Designing a nanobody against ribosomal protein bS6

The target is bS6, a protein of the bacterial small ribosomal subunit.

Target sequence: MRRYETIFIVRPNIAEDEIEAITGKATATIEGDGGIIFRINNWGLKKLAYLIKKESQGYYVYVDYAGVPASVAEIERIFRIDDRVLKYLTVKLSDSCDPEKVKEQLANAEPEAVPDDENIEDEESETANEE

Starting nanobody: QVQLVETGGGLVQAGGSLRLSCAASGSTLNLAVYGWFRQAPGKEREFVATIVKYGGPTYYADSVKGRFTISRDNGKNMVYLQMHSLKPEDTAIYYCAADTEWYAGRRDDFDYWGQGTQVTVSS

The two are predicted to dock like this:
């Protein structure tokens, strides 16, 4: 399996059960294909540098996992068709991953910093103007 | 910002059962994980169980595995610890904890803590 991180941004007026459903669908897809979830961080409500689907803010969720490319394609398809998801980005961290070694590393380390909002927001601006 | 309130503690006979509840309030939308911890007199606080809000795994300390079950109500910000086959060694103050970040394999430095509820198991 490969190591990935996915960030997705949800509309600001989201109910708690809605964000749970969106995130849970993604994690269930990953685990259903034999993947392993390593981290889930809710970075919360943040200002967007540009409007996306007429929103000026969004809820940021970060997921770090081992998985297969098919899982990434499916979770991104699910995000693409969901009106509550403003933006998403997946980065491959490595071509291969030993899940047990990753779990050991995480048990001994502090969480990493939140990604730079500007990088995420640059990708977000292109879709908002066409809706 | 987040407040956690435990309920359901009390006195119970060895071999008995007890269910703890934790109600979360405040800025709960950002929470990713809930945990239960306990501290016996004269001992360090120890991990009991965690549950991830989004279908991630549950974890249990070896000392409670098979006897305790962590669960939650979706959308209500309620977390439960169902305890069966209680032993005198389970006597402790039980704390609910929560965090916006979850990591596989370890979670011992949570940002939010409740005040605790006493569980006493008599022999």
């Amino acid at each position: 399996m490969r190591r990935y991180e996915t960030i997705f941004i949800v509309r600001p007026n989201i109910a708690e059960d809605e964000i749970e459903a969106i995130t849970g669908k993604a994690t269930a897809t990953i685990e259903g294909d034999g993947g392993i979830i390593f981290r889930i961080n809710n970075w919360g409500l943040k200002k967007l540098a540009y409007l996306i689907k007429k929103e000026s803010q969004g809820y940021y969720v970060y997921v770090d996992y081992a998985g297969v490319p098919a899982s990434v394609a499916e979770i991104e398809r699910i995000f693409r068709i969901d009106d509550r998801v403003l933006k998403y980005l997946t980065v491959k961290l490595s071509d291969s991953c030993d899940p047990e070694k990753v779990k050991e590393q995480l048990a001994n380390a502090e969480p990493e910093a939140v990604p730079d909002d500007e990088n995420i927001e640059d990708e977000e601006s292109e879709t908002a103007n066409e809706e | 910002q987040v407040q956690l309130v435990e309920t359901g503690g009390g006195l119970v006979q060895a071999g008995g059962s007890l269910r703890l509840s934790c109600a979360a309030s405040g800025s709960t939308l950002n929470l990713a994980v809930y945990g239960w911890f306990r501290q016996a007199p004269g001992k360090e606080r120890e991990f009991v169980a965690t549950i991830v809000k989004y279908g991630g795994p549950t974890y249990y300390a070896d000392s409670v595995k098979g006897r305790f079950t962590i669960s939650r109500d979706n959308g209500k910000n309620m977390v439960y610890l169902q305890m069966h086959s209680l032993k005198p060694e389970d006597t402790a103050i039980y704390y609910c904890a929560a965090d916006t970040e979850w990591y596989a394999g370890r979670r011992d430095d949570f940002d939010y803590w409740g005040q605790g509820t006493q569980v006493t198991v008599s022999s």

All structures and binding effects described here are computed predictions rather than measurements. Residues are numbered sequentially along each chain, not by an antibody scheme.

The target site includes a helix bearing Glu16, Glu20 and Thr23, a strand running through Ile37 to Asn42, and nearby Tyr59. The binder's CDR1 sits by Glu16 and Tyr59, CDR2 faces the helix, and CDR3 forms backbone hydrogen bonds with the strand. Each design is made from, and compared with, the best so far, called the template.

1. Is Ala104Ile with Asp109Arg, both in CDR3, predicted to improve on the starting nanobody? Result: Yes, and this becomes the template. Like alanine, Ile104 makes a backbone hydrogen bond with target Phe38 and rests against Phe38 and Lys103, but it offers more nonpolar surface. Arg109 grazes target Ala109 and Glu110, whereas aspartate had no lasting contact. This design alone cannot divide the credit.

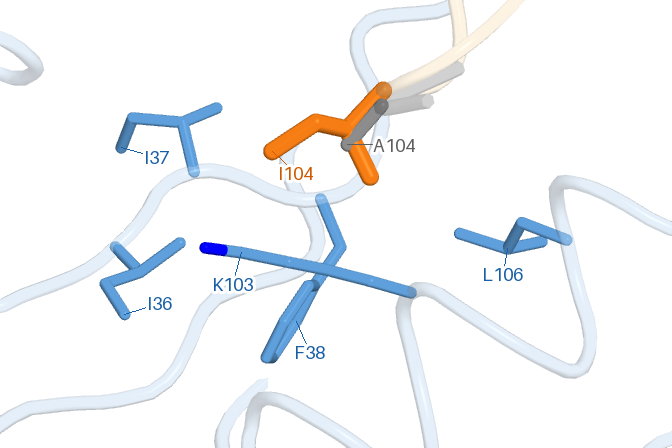
Ala104Ile beside target Phe38 and Lys103, with the old side chain gray, the new one orange and target residues blue. Here and below, any dashes link polar atoms that lie close in one sampled model; the discussion ignores those that don't recur across predictions.

2. Is Leu29Arg in CDR1 likely to strengthen binding? Result: No, it is predicted to be about neutral, and the template stays. Arginine keeps leucine's contacts with target Glu16 and Tyr59, reaches Ile19, and adds hydrogen bonds to Tyr59 and the backbones of Pro12 and Ile14. Binder Lys53, however, loses a salt bridge to target Glu20, which may offset these gains.

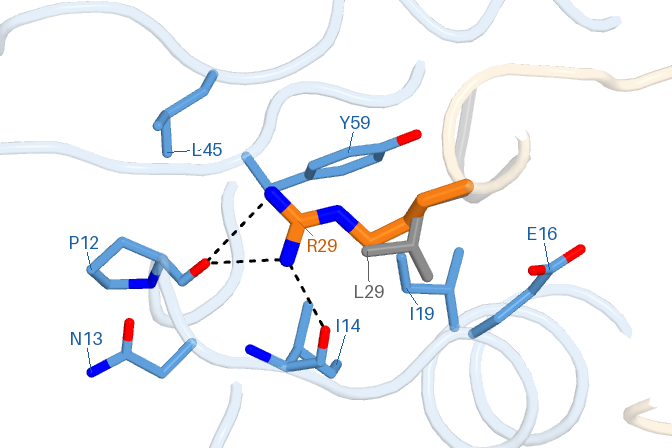
Leu29Arg among target Pro12, Ile14, Glu16 and Tyr59.

3. In what direction, if any, would Tyr54Gly in CDR2 move predicted binding? Result: Downward. Tyrosine lies against target Glu20, Thr23 and Ile40 and hydrogen-bonds to Asn42. Glycine retains only the backbone hydrogen bond to target Thr27, probably leaving a gap between helix and strand.

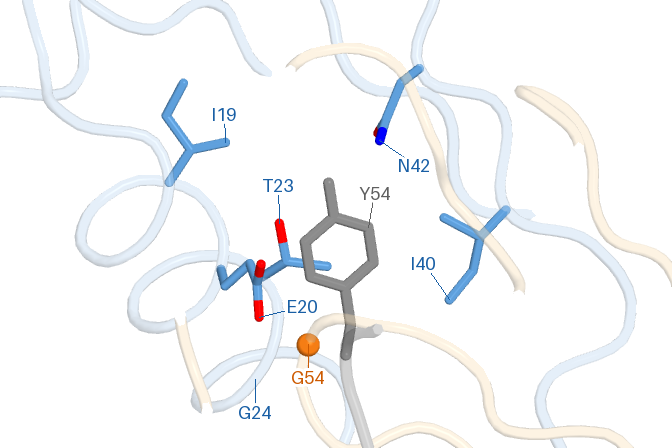
Tyr54Gly with target Glu20, Thr23, Ile40 and Asn42.

4. Can Asn30Ile in CDR1 with Trp102Val in CDR3 out-bind the template? Result: No, it is predicted to fall far short. No reliable binding arrangement emerges. In the template, the backbone of Asn30 bonds to target Asn42, while Trp102 covers target Ile37, Arg39 and Ile40. Valine may be too small to replace that broad ring, though either mutation could be responsible.

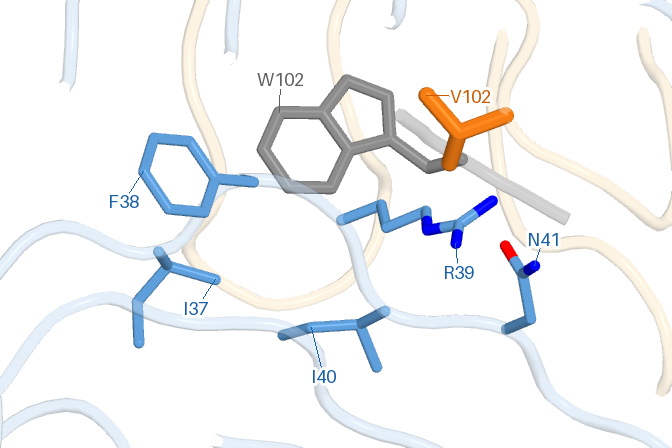
Trp102Val beside target Ile37, Arg39 and Ile40.

5. What is the binding consequence of the reversion Ile104Ala? Result: Reduced predicted binding, so isoleucine stays. Alanine still contacts target Phe38 and Lys103, and binder Arg106 even gains hydrogen bonds to the backbones of target Leu106 and Ala109. Because binder Arg109 remains, this isolates a benefit from Ile104, plausibly fuller nonpolar contact with the same partners.

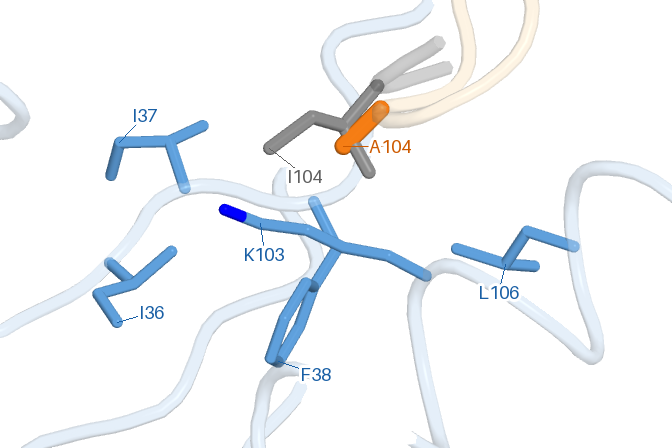
Ile104Ala near target Phe38, Lys103 and Leu106.

6. If the binder carried Thr28Glu and Leu29Thr in CDR1 and Gly55Leu in CDR2, would binding get stronger? Result: No, it is predicted to weaken greatly. The variant cannot be placed with confidence. Previously, Thr28 hydrogen-bonded to target Glu16, Leu29 touched target Glu16 and Tyr59, and Gly55 skimmed target Glu31. Repulsion between the new glutamate and target Glu16 is one possible cause among several.

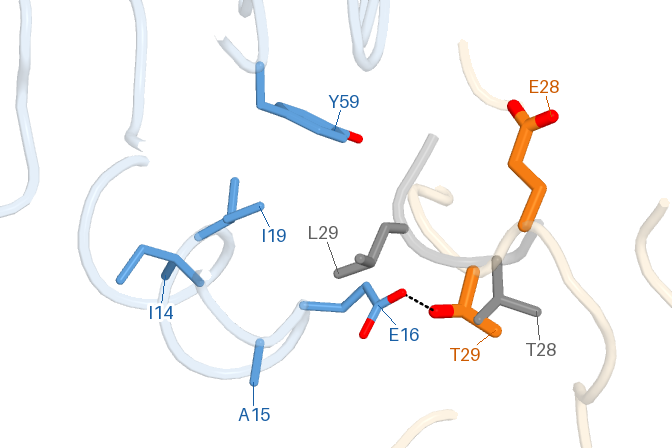
Leu29Thr and Thr28Glu near target Glu16, Ile19 and Tyr59.

7. Is Tyr54Glu predicted to improve on the template? Result: No, it is a large step backward. The model finds no convincing complex. The ring that spanned target Glu20, Thr23 and Ile40 is gone, and a negative charge would sit near Glu20. That could explain why glutamate fares worse than glycine.

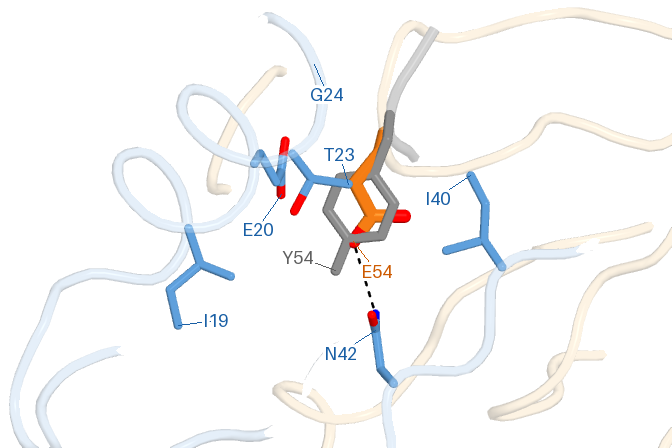
Tyr54Glu with target Glu20, Thr23 and Ile40.

8. Is the combination of Val52Trp and Tyr54His in CDR2 with Ile104Val likely to strengthen binding? Result: No, predicted binding is much weaker. Its position on the target is uncertain. Val52 only brushes target Ile40, yet tryptophan might crowd that spot, while the other mutations shrink side chains already shown to matter. Their effects cannot be separated.

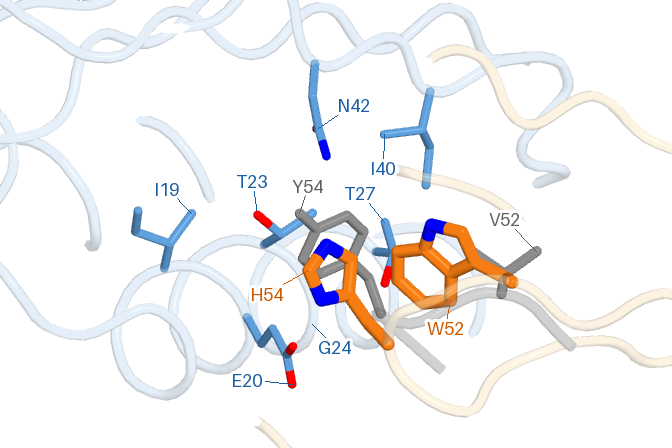
Tyr54His and Val52Trp near target Thr23, Thr27 and Ile40.

9. Which way, if any, would Gly56Ser in CDR2 move predicted binding? Result: Upward, and Ser56 joins the template. Neither residue makes a stable contact with the target, so direct contacts do not explain the gain. Elsewhere, binder Asn30 gains a hydrogen bond to target Tyr59, and binder Lys53 settles against target Glu16 while losing its Glu20 salt bridge. Serine may act by restricting the loop's shape.

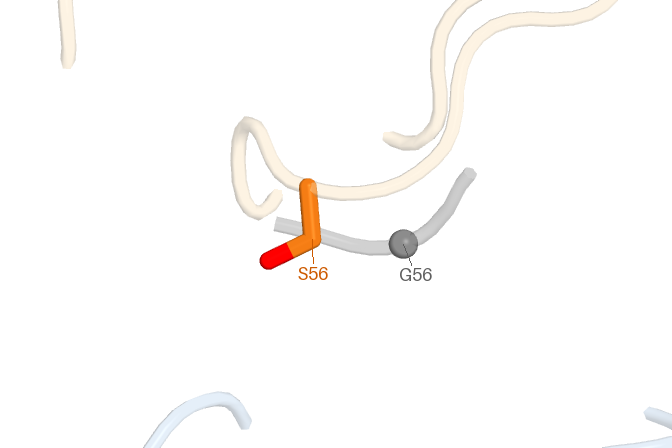
Gly56Ser, with the old binder laid onto the new pose and no target residue close enough to draw.

10. Can Leu29Lys with Trp102Gln out-bind the template? Result: No, it falls far short in the prediction. Lys29 keeps leucine's partners and adds target Ile19 and a hydrogen bond to the Ile14 backbone. Gln102 holds on to target Ile40 but loses Ile37 and Arg39, and binder Tyr54 loses its hydrogen bond to target Asn42. Since position 29 tolerated arginine, losing tryptophan is the likelier cause, though this is not isolated.

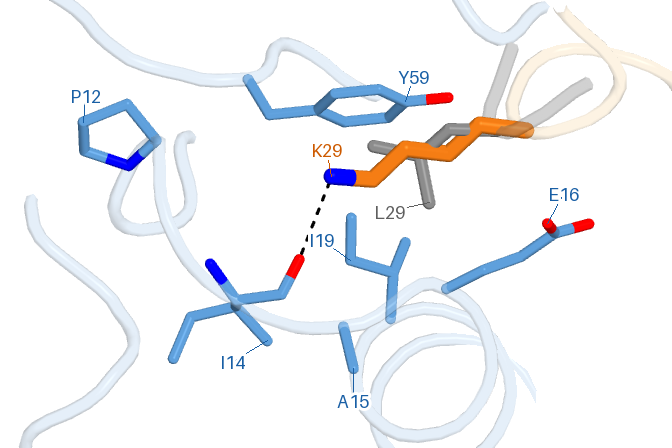
Leu29Lys among target Ile14, Glu16, Ile19 and Tyr59.

11. What do Leu29Tyr, Trp102Arg and Tyr103Lys together mean for binding? Result: Greatly reduced predicted binding. No dependable complex forms in the model. In the template, CDR3 residues Trp102 and Tyr103 both lean on target Arg39, and Tyr103 also meets target Leu106. Replacing these rings with positive charges may repel Arg39, although Tyr29 could contribute too.

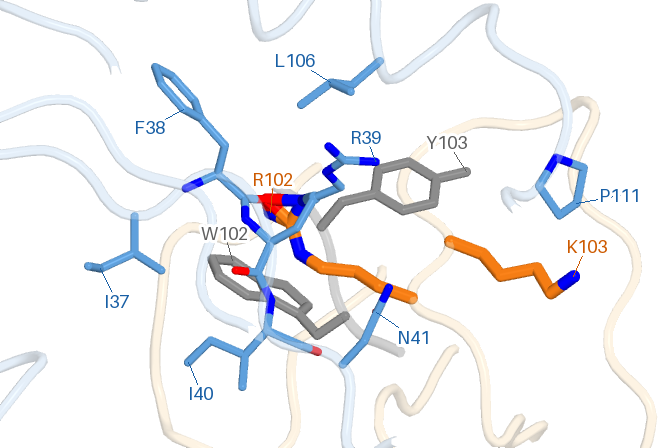
Trp102Arg and Tyr103Lys beside target Ile37, Arg39 and Leu106.

12. If the binder carried Leu31Thr in CDR1 with Tyr103Gln and Ile104Trp, would binding get stronger? Result: No, it is expected to weaken sharply. The modelled placement is unreliable. Leu31 bonds to target Asn42 through its backbone, which threonine could also do. Glutamine may cover target Arg39 and Leu106 poorly, and tryptophan may be too bulky beside target Phe38, but no single cause is established.

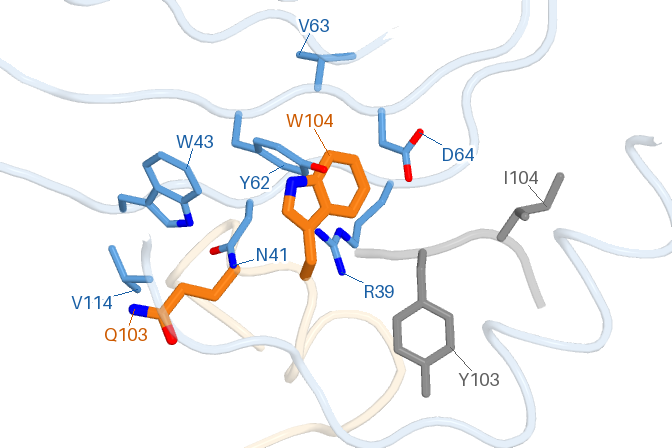
Ile104Trp and Tyr103Gln, with the variant laid onto the earlier design's pose and target Arg39, Asn41, Trp43 and Tyr62 drawn.

13. Is Leu29Arg with Leu31Ile and the CDR3 mutation Asp111Ala predicted to improve on the template? Result: Yes, and all three are carried forward. Arg29 keeps leucine's contacts and again bonds to the backbones of target Pro12 and Ile14. Ile31 preserves the backbone bond to target Asn42, binder position 111 has no persistent contact before or after, and binder Tyr54 regains its backbone bond to target Thr27. Leu29Arg alone was neutral earlier, so the gain may depend on its companions or on Ser56.

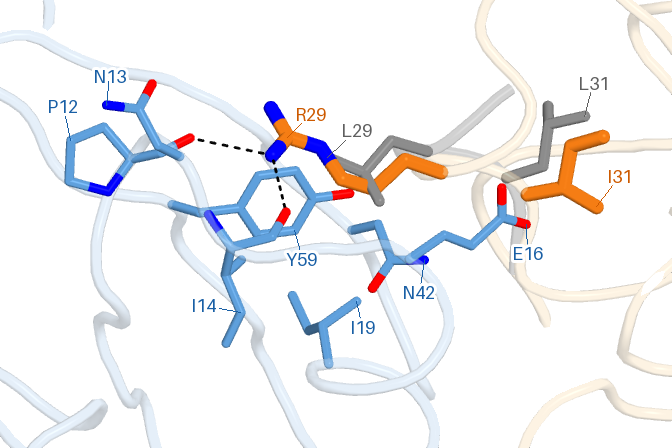
Leu29Arg and Leu31Ile with target Pro12, Ile14, Asn42 and Tyr59.

14. Is Val52Asp with Pro57Ile, both in CDR2, likely to strengthen binding? Result: No, predicted binding drops steeply. No trustworthy placement is found. Val52 and Pro57 only lightly touch target Ile40 and Glu31, respectively, so lost contacts explain little. A charge beside nonpolar Ile40, or a loop loosened by losing proline, could be responsible.

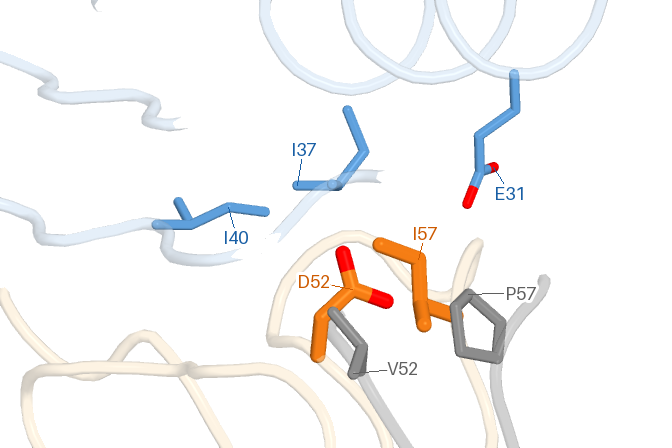
Pro57Ile and Val52Asp near target Glu31, Ile37 and Ile40.

15. In what direction would Lys53Arg, Tyr54Met and Tyr103Leu move predicted binding? Result: Far downward. In CDR2, Arg53 keeps the salt bridge to target Glu16 and adds one to Glu20, while binder Glu101 gains one to target Arg39. Met54 and Leu103 nestle against the same partners as the tyrosines, but position 54 loses its hydrogen bonds to target Thr27 and Asn42. Extra salt bridges apparently cannot make up for the lost rings and hydrogen bonds.

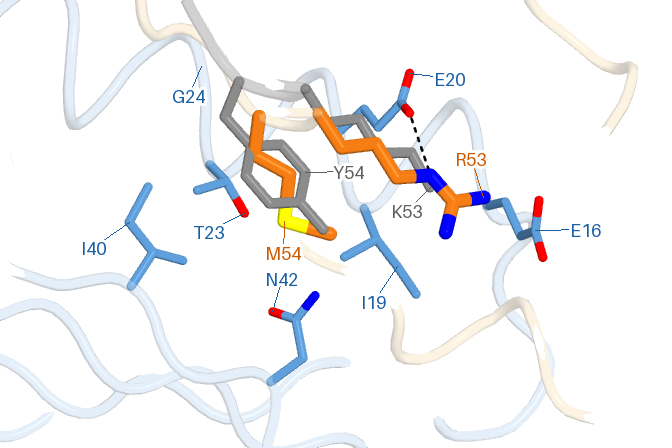
Tyr54Met and Lys53Arg with target Glu16, Glu20, Thr23 and Asn42.

The best design overall is design 13, carrying Leu29Arg, Leu31Ile, Gly56Ser, Ala104Ile, Asp109Arg and Asp111Ala. It is predicted to bind far better than the starting nanobody, with moderate confidence in its modelled interface.

Final sequence: QVQLVETGGGLVQAGGSLRLSCAASGSTRNIAVYGWFRQAPGKEREFVATIVKYGSPTYYADSVKGRFTISRDNGKNMVYLQMHSLKPEDTAIYYCAADTEWYIGRRDRFAYWGQGTQVTVSS

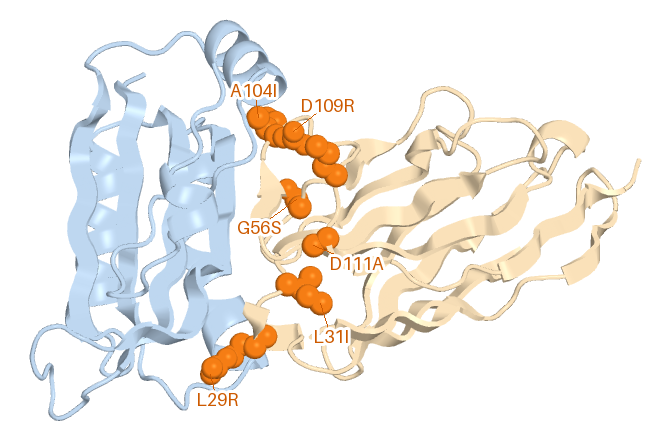
The final complex, with the target pale blue, the binder pale orange and side chains that differ from the start as orange spheres.

The predictions favor a binder whose CDR3 backbone pairs with target Phe38, Ile40 and Asn42, with large nonpolar side chains covering that strand. Isoleucine beats alanine at binder position 104. Aromatic Trp102 and Tyr103 appear valuable, although they are only changed alongside other residues. In CDR2, position 54 favors tyrosine, which spans helix and strand and hydrogen-bonds to target Asn42.

The target's acidic Glu16 and Glu20 are met by binder Thr28, a hydrogen-bond donor, and by positive Lys53 and framework Arg72. Binder position 29 accepts leucine or arginine, and position 56 favors serine over glycine despite lacking direct contact. The predictions argue against acidic residues facing the helix, against small or charged replacements for the aromatic rings and, more tentatively, against bulk or charge at binder position 52.